# Mutating a minibinder against an archaeal NusA-like factor

Target, an archaeal NusA-like transcription termination signal-binding factor (possibly a single domain): MIRKLVFQDIQYINLFERVTRARPSDCFTYGIFLIFIVQEDQLSRAIGQHGVNAKKLSAVLNRRVKVISYNGNEVEFIHSIISPVRVKEVKVENGVVSIRAGPQSKALIIGKNSSRLKELKNILERYFKIDMIRVM

Starting minibinder, 70 residues: RRSSREYLRRRRRRRRRGRYYDYYDFEFEAFEELIEEFPPDDPNAVDRFERRLERAFQKADREFDRLLRQ

Predicted structure:
């Protein structure tokens, strides 16, 4: 699915491409992170040796940059978005995302006033069919 | 005193999880140091934790850069 990009997203993507020589297909905020999506075969190039490109971007943008990919595996994608938060299990079945987590991770995934949960749902809706997220 | 051998052992285990986890080793370290102090019952703890985490990531980046220059 192709999302319409706003002007600021385009500027972030252009800068990312200039620094890394890889063009992301999407970028979005999740918590403290500004996340860029690149093709899986460009992931290492985008990050750079020892993460040098991601660090440069974080410094220039004054945002913690995270670079991930989506290859069609919904569970892997969810793990990459919520990283470094650890969970016990992620399942995606019939439009329902189920995340099993301990109390600390659960609180971080939900966020104040469910803000992180809403962010996560908004991101996932761009990539696959989703009706709800359960954190348990 | 925990040694650099324990750190390297944990780092090697993270490498087995995939390519993008190798890059984030220092971020995982910073996160794991802070999560032990997180009080999940405090409704304001998430915002404070995230601010602390962002500062810890910046510190970890500086330490990593210092080690690379040695």
């Amino acid at each position: 699915m192709i999302r319409k990009l706003v002007f600021q997203d385009i500027q972030y993507i252009n800068l990312f491409e200039r620094v890394t020589r890889a063009r992301p297909s999407d970028c979005f905020t999740y918590g403290i992170f500004l996340i860029f999506i690149v093709q899986e075969d460009q992931l290492s190039r985008a990050i750079g040796q020892h993460g040098v490109n991601a660090k440069k971007l974080s410094a220039v943008l004054n945002r913690r940059v995270k670079v991930i990919s989506y290859n069609g595996n919904e569970v892997e994608f969810i793990h990459s978005i919520i990283s470094p938060v650890r969970v016990k299990e992620v399942k995606v079945e019939n439009g329902v995302v189920s995340i099993r987590a301990g109390p600390q991770s659960k609180a971080l995934i939900i966020g104040k006033n469910s803000s992180r949960l809403k962010e996560l749902k908004n991101i996932l809706e761009r990539y696959f069919k989703i009706d709800m997220i359960r954190v348990m | 005193r925990r040694s650099s051998r324990e750190y390297l052992r944990r780092r090697r285990r993270r490498r087995r999880r995939g390519r993008y986890y190798d890059y984030y080793d220092f971020e995982f370290e910073a996160f794991e140091e802070l999560i032990e102090e997180f009080p999940p019952d405090d409704p304001n703890a998430v915002d404070r934790f995230e601010r602390r985490l962002e500062r810890a990531f910046q510190k970890a980046d500086r330490e990593f850069d210092r080690l690379l220059r040695q």

The binder met the target mainly through its second and third helices. The target offered hydrophobic surface at I32, F33, P84, V85 and L108, alongside the basic residues K55, R64, R86, K112 and R116. All structures and binding effects here were computed rather than measured. Each mutant was made from, and compared with, the current lead, initially the starting design.

## E27D

E27, in binder helix 2, formed a salt bridge with target R64. Shortened to aspartate, it gave a mutant predicted to bind far worse, and the mutation was dropped. No reliable bound structure emerged, so contacts could not explain the loss, but keeping the charge was evidently not enough.

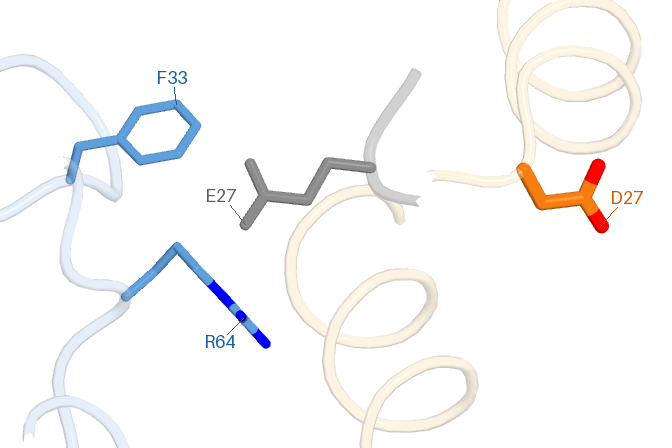
E27D overlaid on the earlier pose, with the old side chain gray, the new one orange, and target F33 and R64 blue. Only one of the repeated predictions is pictured each time, with dashes for its possible hydrogen bonds; only those that persist from model to model count as bonds in the text.

## Y20P and Y24N

In binder helix 2, Y20 had no stable target contact, while Y24 hydrogen-bonded to the backbone of target V67. Together, the mutations were predicted to be neutral and were not kept. P20 only grazed target H50, N24 made no lasting contact, and binder D65 gained packing against target K55. The pairing left each mutation's own effect unresolved.

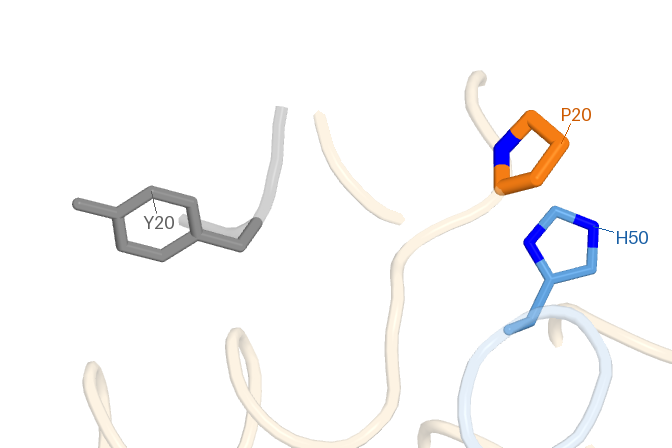
Y20P near target H50, with the old binder overlaid on the new pose.

## F28Q

Binder F28, in helix 2, rested against target P84. Glutamine here was predicted to strengthen binding, and this mutant became the current lead. Q28 kept the packing and added a hydrogen bond to the P84 backbone, while binder Y24 gained contact with target A54. The amide probably suited this target loop because it could satisfy a backbone polar group, which a phenyl ring could not.

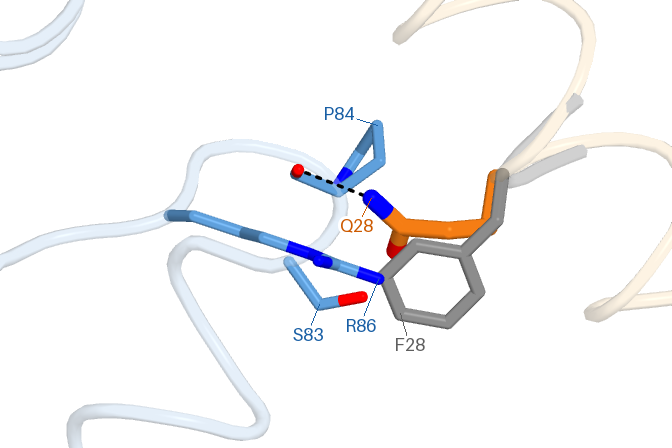
F28Q beside target S83, P84 and R86.

## F38I and F57W

F38, in a binder loop, touched target Q104, A107 and L108, and F57, in helix 3, lay against target I32, F33 and R64. The pair was predicted to be strongly deleterious and was discarded. I38 no longer reached A107. W57 kept its partners, but binder L53 lost target I32 and binder P40 lost target Q104. Reduced loop packing or crowding by the larger indole could have been responsible.

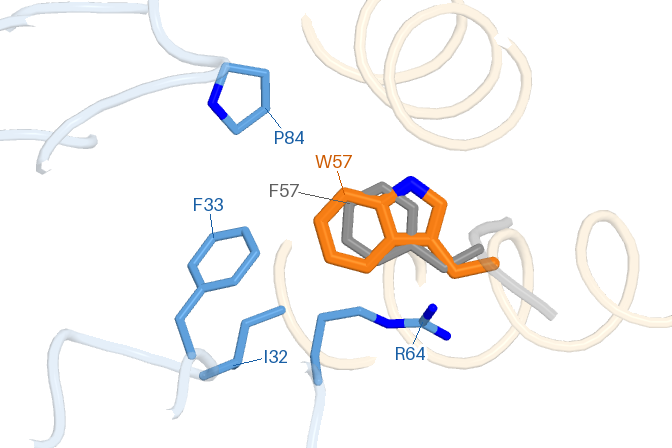
F57W among target I32, F33, R64 and P84.

## Y21Q

Y21, in binder helix 2, only brushed target H50. The glutamine mutant was predicted to bind better and became the current lead, carrying F28Q with it. Q21 had no persistent target contact, although distant binder P43 now met target A107. The local contacts did not explain the gain.

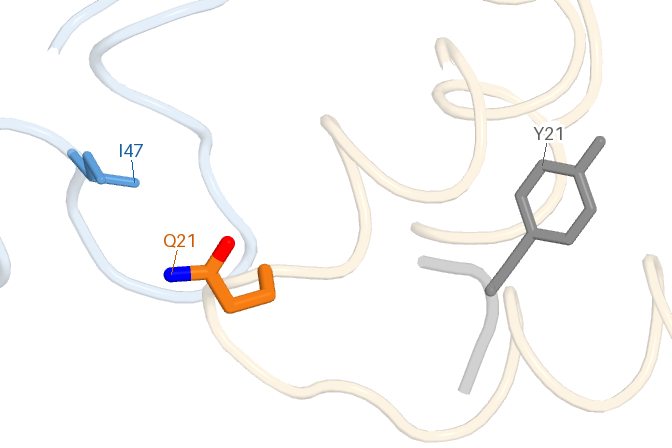
Y21Q near target I47, with the old binder overlaid on the new pose.

## E27Q

This mutation removed the charge from binder E27, a salt-bridge partner of target R64, while preserving its length. It was predicted to be neutral and was not adopted. Q27 made only glancing contact with target F33 and R64, but binder E54 left target I32 and paired with R64, possibly compensating. Set beside E27D, this suggested that length or helix preference mattered more here than charge.

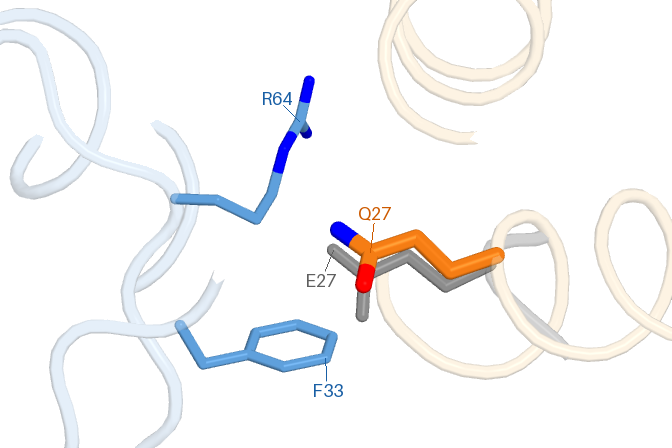
E27Q beside target F33 and R64.

## V46M and L53K

In binder helix 3, V46 sat against target A107, L108 and G111, and L53 against target I32. The mutations were predicted to weaken binding greatly, so the current lead stood. M46 retained only L108, K53 still touched I32, and binder P43 and E50 lost packing on target A107 and I32, respectively. Methionine may have fitted poorly where valine was snug, or lysine's charge may have been costly beside a hydrophobic residue.

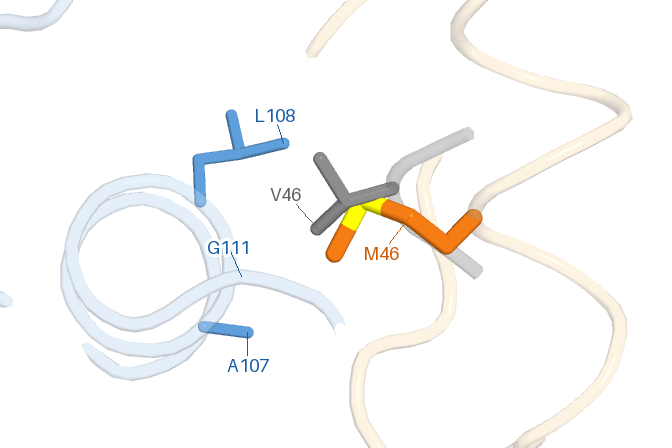
V46M with target A107, L108 and G111.

## Y24N

In the current lead, binder Y24 lay against target I47 and A54 and hydrogen-bonded to the target's V67 backbone. On its own, Y24N was predicted to be deleterious and was rejected. N24 held none of those contacts, probably being too short and polar to cover the patch. The earlier neutral result had included Y20P and come from a design lacking this packing.

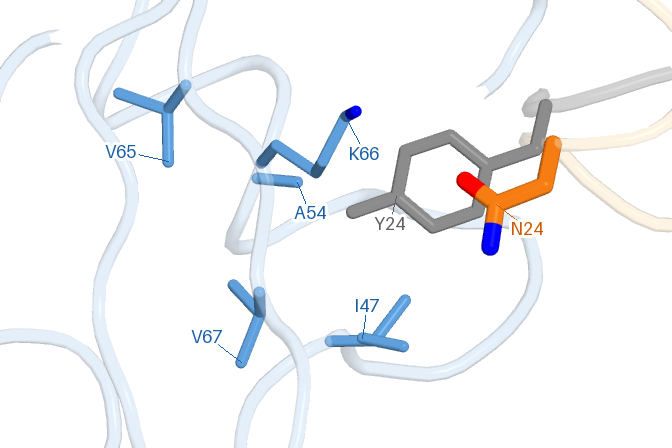
Y24N near target I47, A54 and V67.

## F31I

F31, in binder helix 2, spanned target P84, V85 and L108. The isoleucine mutant was predicted to bind worse and was set aside. I31 touched P84 and V85 but not L108, suggesting that the smaller, branched side chain could not bridge the target's loop and helix.

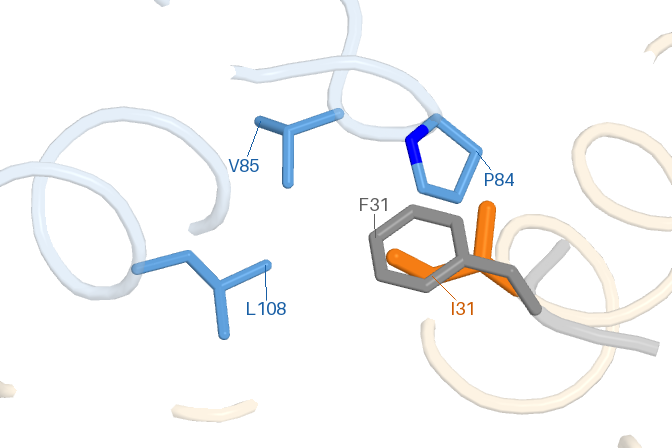
F31I with target P84, V85 and L108.

## Y24F

This mutation took the hydroxyl off binder Y24, which contacted target I47, A54 and the V67 backbone. Binding was predicted to be essentially unchanged, and the current lead kept tyrosine. F24 lost the hydrogen bond but covered target I47, G51 and A54. Given Y24N, the ring's packing seemed to be the useful feature.

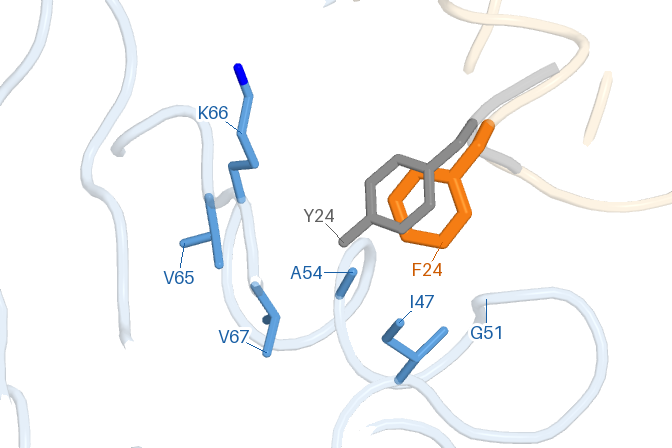
Y24F among target I47, G51, A54 and V67.

## L53R and E54Q

L53 and E54, neighbors in binder helix 3, both leaned on target I32. The double mutant was predicted to bind much worse and went no further. It could not be placed reliably on the target. Like the mutant containing L53K, it put a positive charge by a hydrophobic spot on a basic surface, a plausible cause that neither mutant isolated.

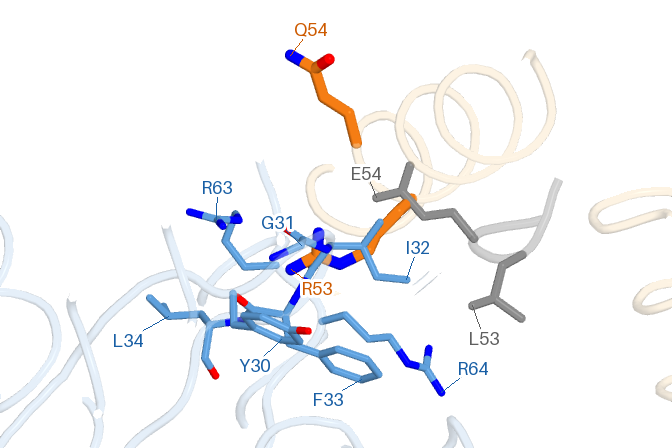
L53R and E54Q overlaid on the earlier pose, near target I32, F33, R63 and R64.

## F31M

Methionine replaced the binder's F31 ring against target P84, V85 and L108. The change was predicted to weaken binding sharply and was not kept. M31 still touched all three residues, so the contacts alone did not explain the loss. Together with F31I, it suggested a need for a broad, rigid ring beyond simple hydrophobicity.

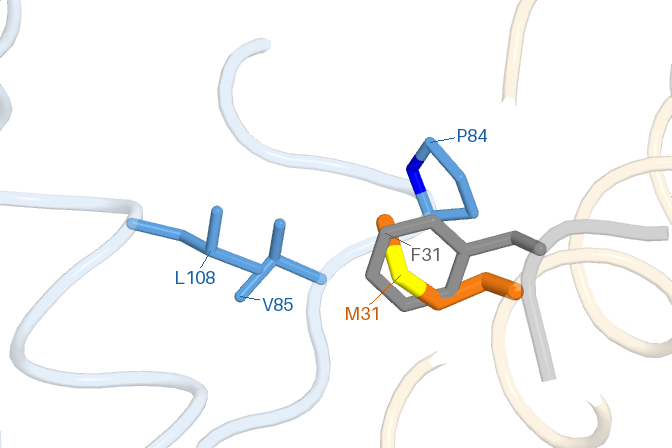
F31M with target P84, V85 and L108.

## E50F

E50, in binder helix 3, touched target I32 and formed a salt bridge with target R116. Phenylalanine was predicted to be neutral, leaving the current lead in place. F50 lay against target I32, L108 and R116. Binder N44 gained a hydrogen bond to target K112, while binder P43 and V46 lost some packing. The new contacts may have roughly offset the lost ones.

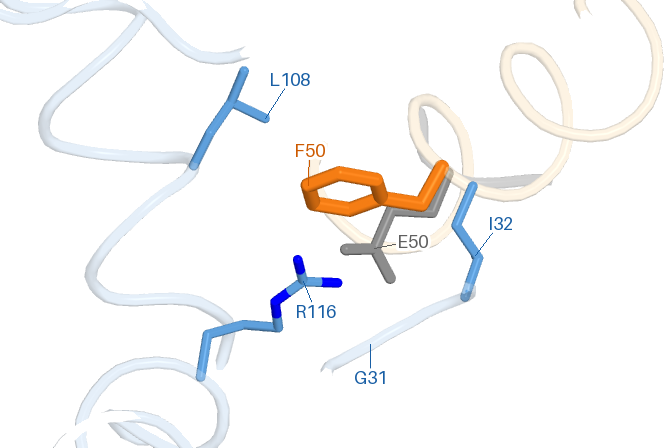
E50F among target G31, I32, L108 and R116.

## R19K

R19, in the binder loop before helix 2, had only marginal contact with target H50. The lysine mutant was predicted to bind about as well and was not carried forward. K19 touched target Q49 and made a backbone-to-backbone hydrogen bond with H50. Either long, basic side chain apparently served at this edge of the site.

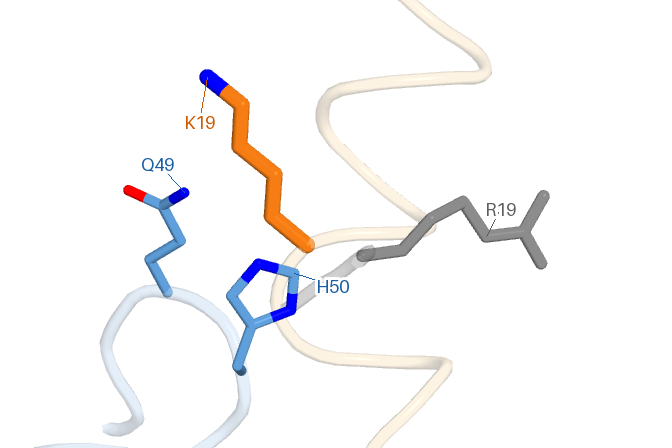
R19K beside target Q49 and H50.

## E32D and I35L

In binder helix 2, E32 formed a salt bridge with target R86, and I35 just reached target Q104 and L108. The pair was predicted to be beneficial and joined F28Q and Y21Q in the current lead. D32 preserved the salt bridge, and L35 settled against Q104. Binder Q28 also gained contact with R86, and binder R19 hydrogen-bonded to target Q49. Leucine's shape and helix preference may have helped, as may the shorter acid, but their effects were not separated.

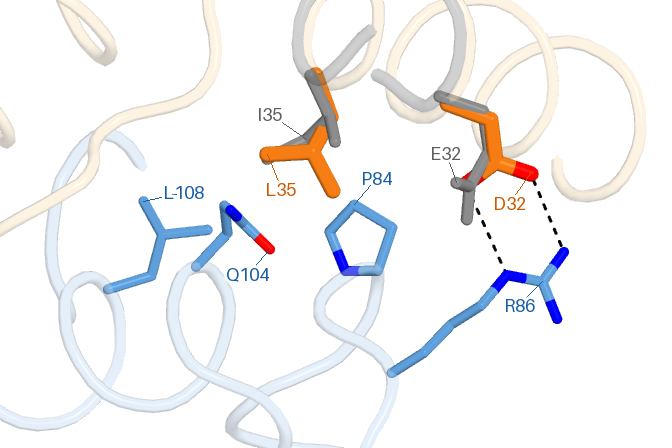
E32D and I35L with target P84, R86, Q104 and L108.

## S4R and Y23W

Binder S4, in helix 1, had no regular target contact. Y23, in helix 2, lay against target H50, G51 and K55 and hydrogen-bonded to target R64. This mutant was predicted to bind worse and was dropped. R4 stayed unengaged, while W23 added target I47 and A54 but lost the bond to R64. Elsewhere, backbone hydrogen bonds appeared, but binder R19, P39 and P40 lost contacts. The missing tyrosine hydroxyl or the extra positive charge may have outweighed the wider packing.

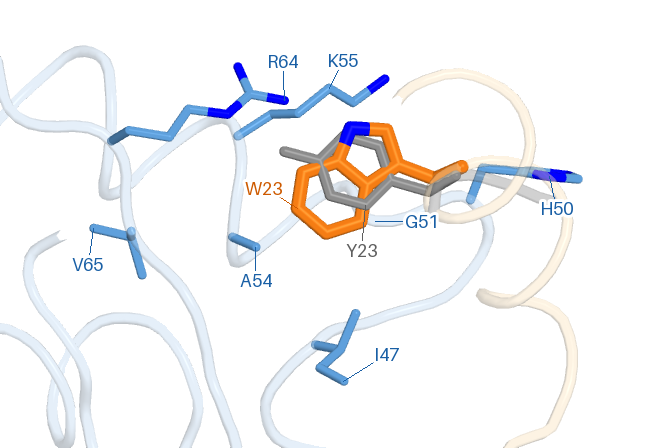
Y23W among target I47, H50, G51, A54, K55 and R64.

## The final design

The best design combined Y21Q, F28Q, E32D and I35L, and was predicted to bind far better than the start, with a confidently modelled interface.

Final sequence: RRSSREYLRRRRRRRRRGRYQDYYDFEQEAFDELLEEFPPDDPNAVDRFERRLERAFQKADREFDRLLRQ

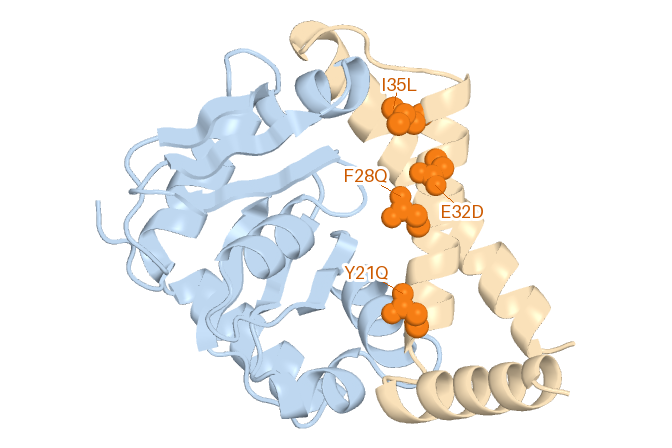
The final complex, with the target pale blue, the binder pale orange, and side chains that differ from the start as orange spheres.

## What this target wants from a binder

The predictions favored phenylalanine at binder position 31, spanning target P84, V85 and L108, and an aromatic ring at 24 against target I47. They also favored leaving binder Y23, F38, V46, L53 and F57 intact, although these were changed only in pairs.

Around the target's P84 to R86 loop, the preferred binder residues were a hydrogen-bonding glutamine at 28 and aspartate at 32, the latter together with leucine at 35. Glutamine was also favored at 21, for unclear reasons. Binder acids faced target K55, R64, R86 and R116, though E27Q and E50F each gave up a salt bridge without predicted cost.

The predictions argued against aspartate at binder position 27, isoleucine or methionine at 31, asparagine alone at 24 and, less certainly, a positive charge at 53.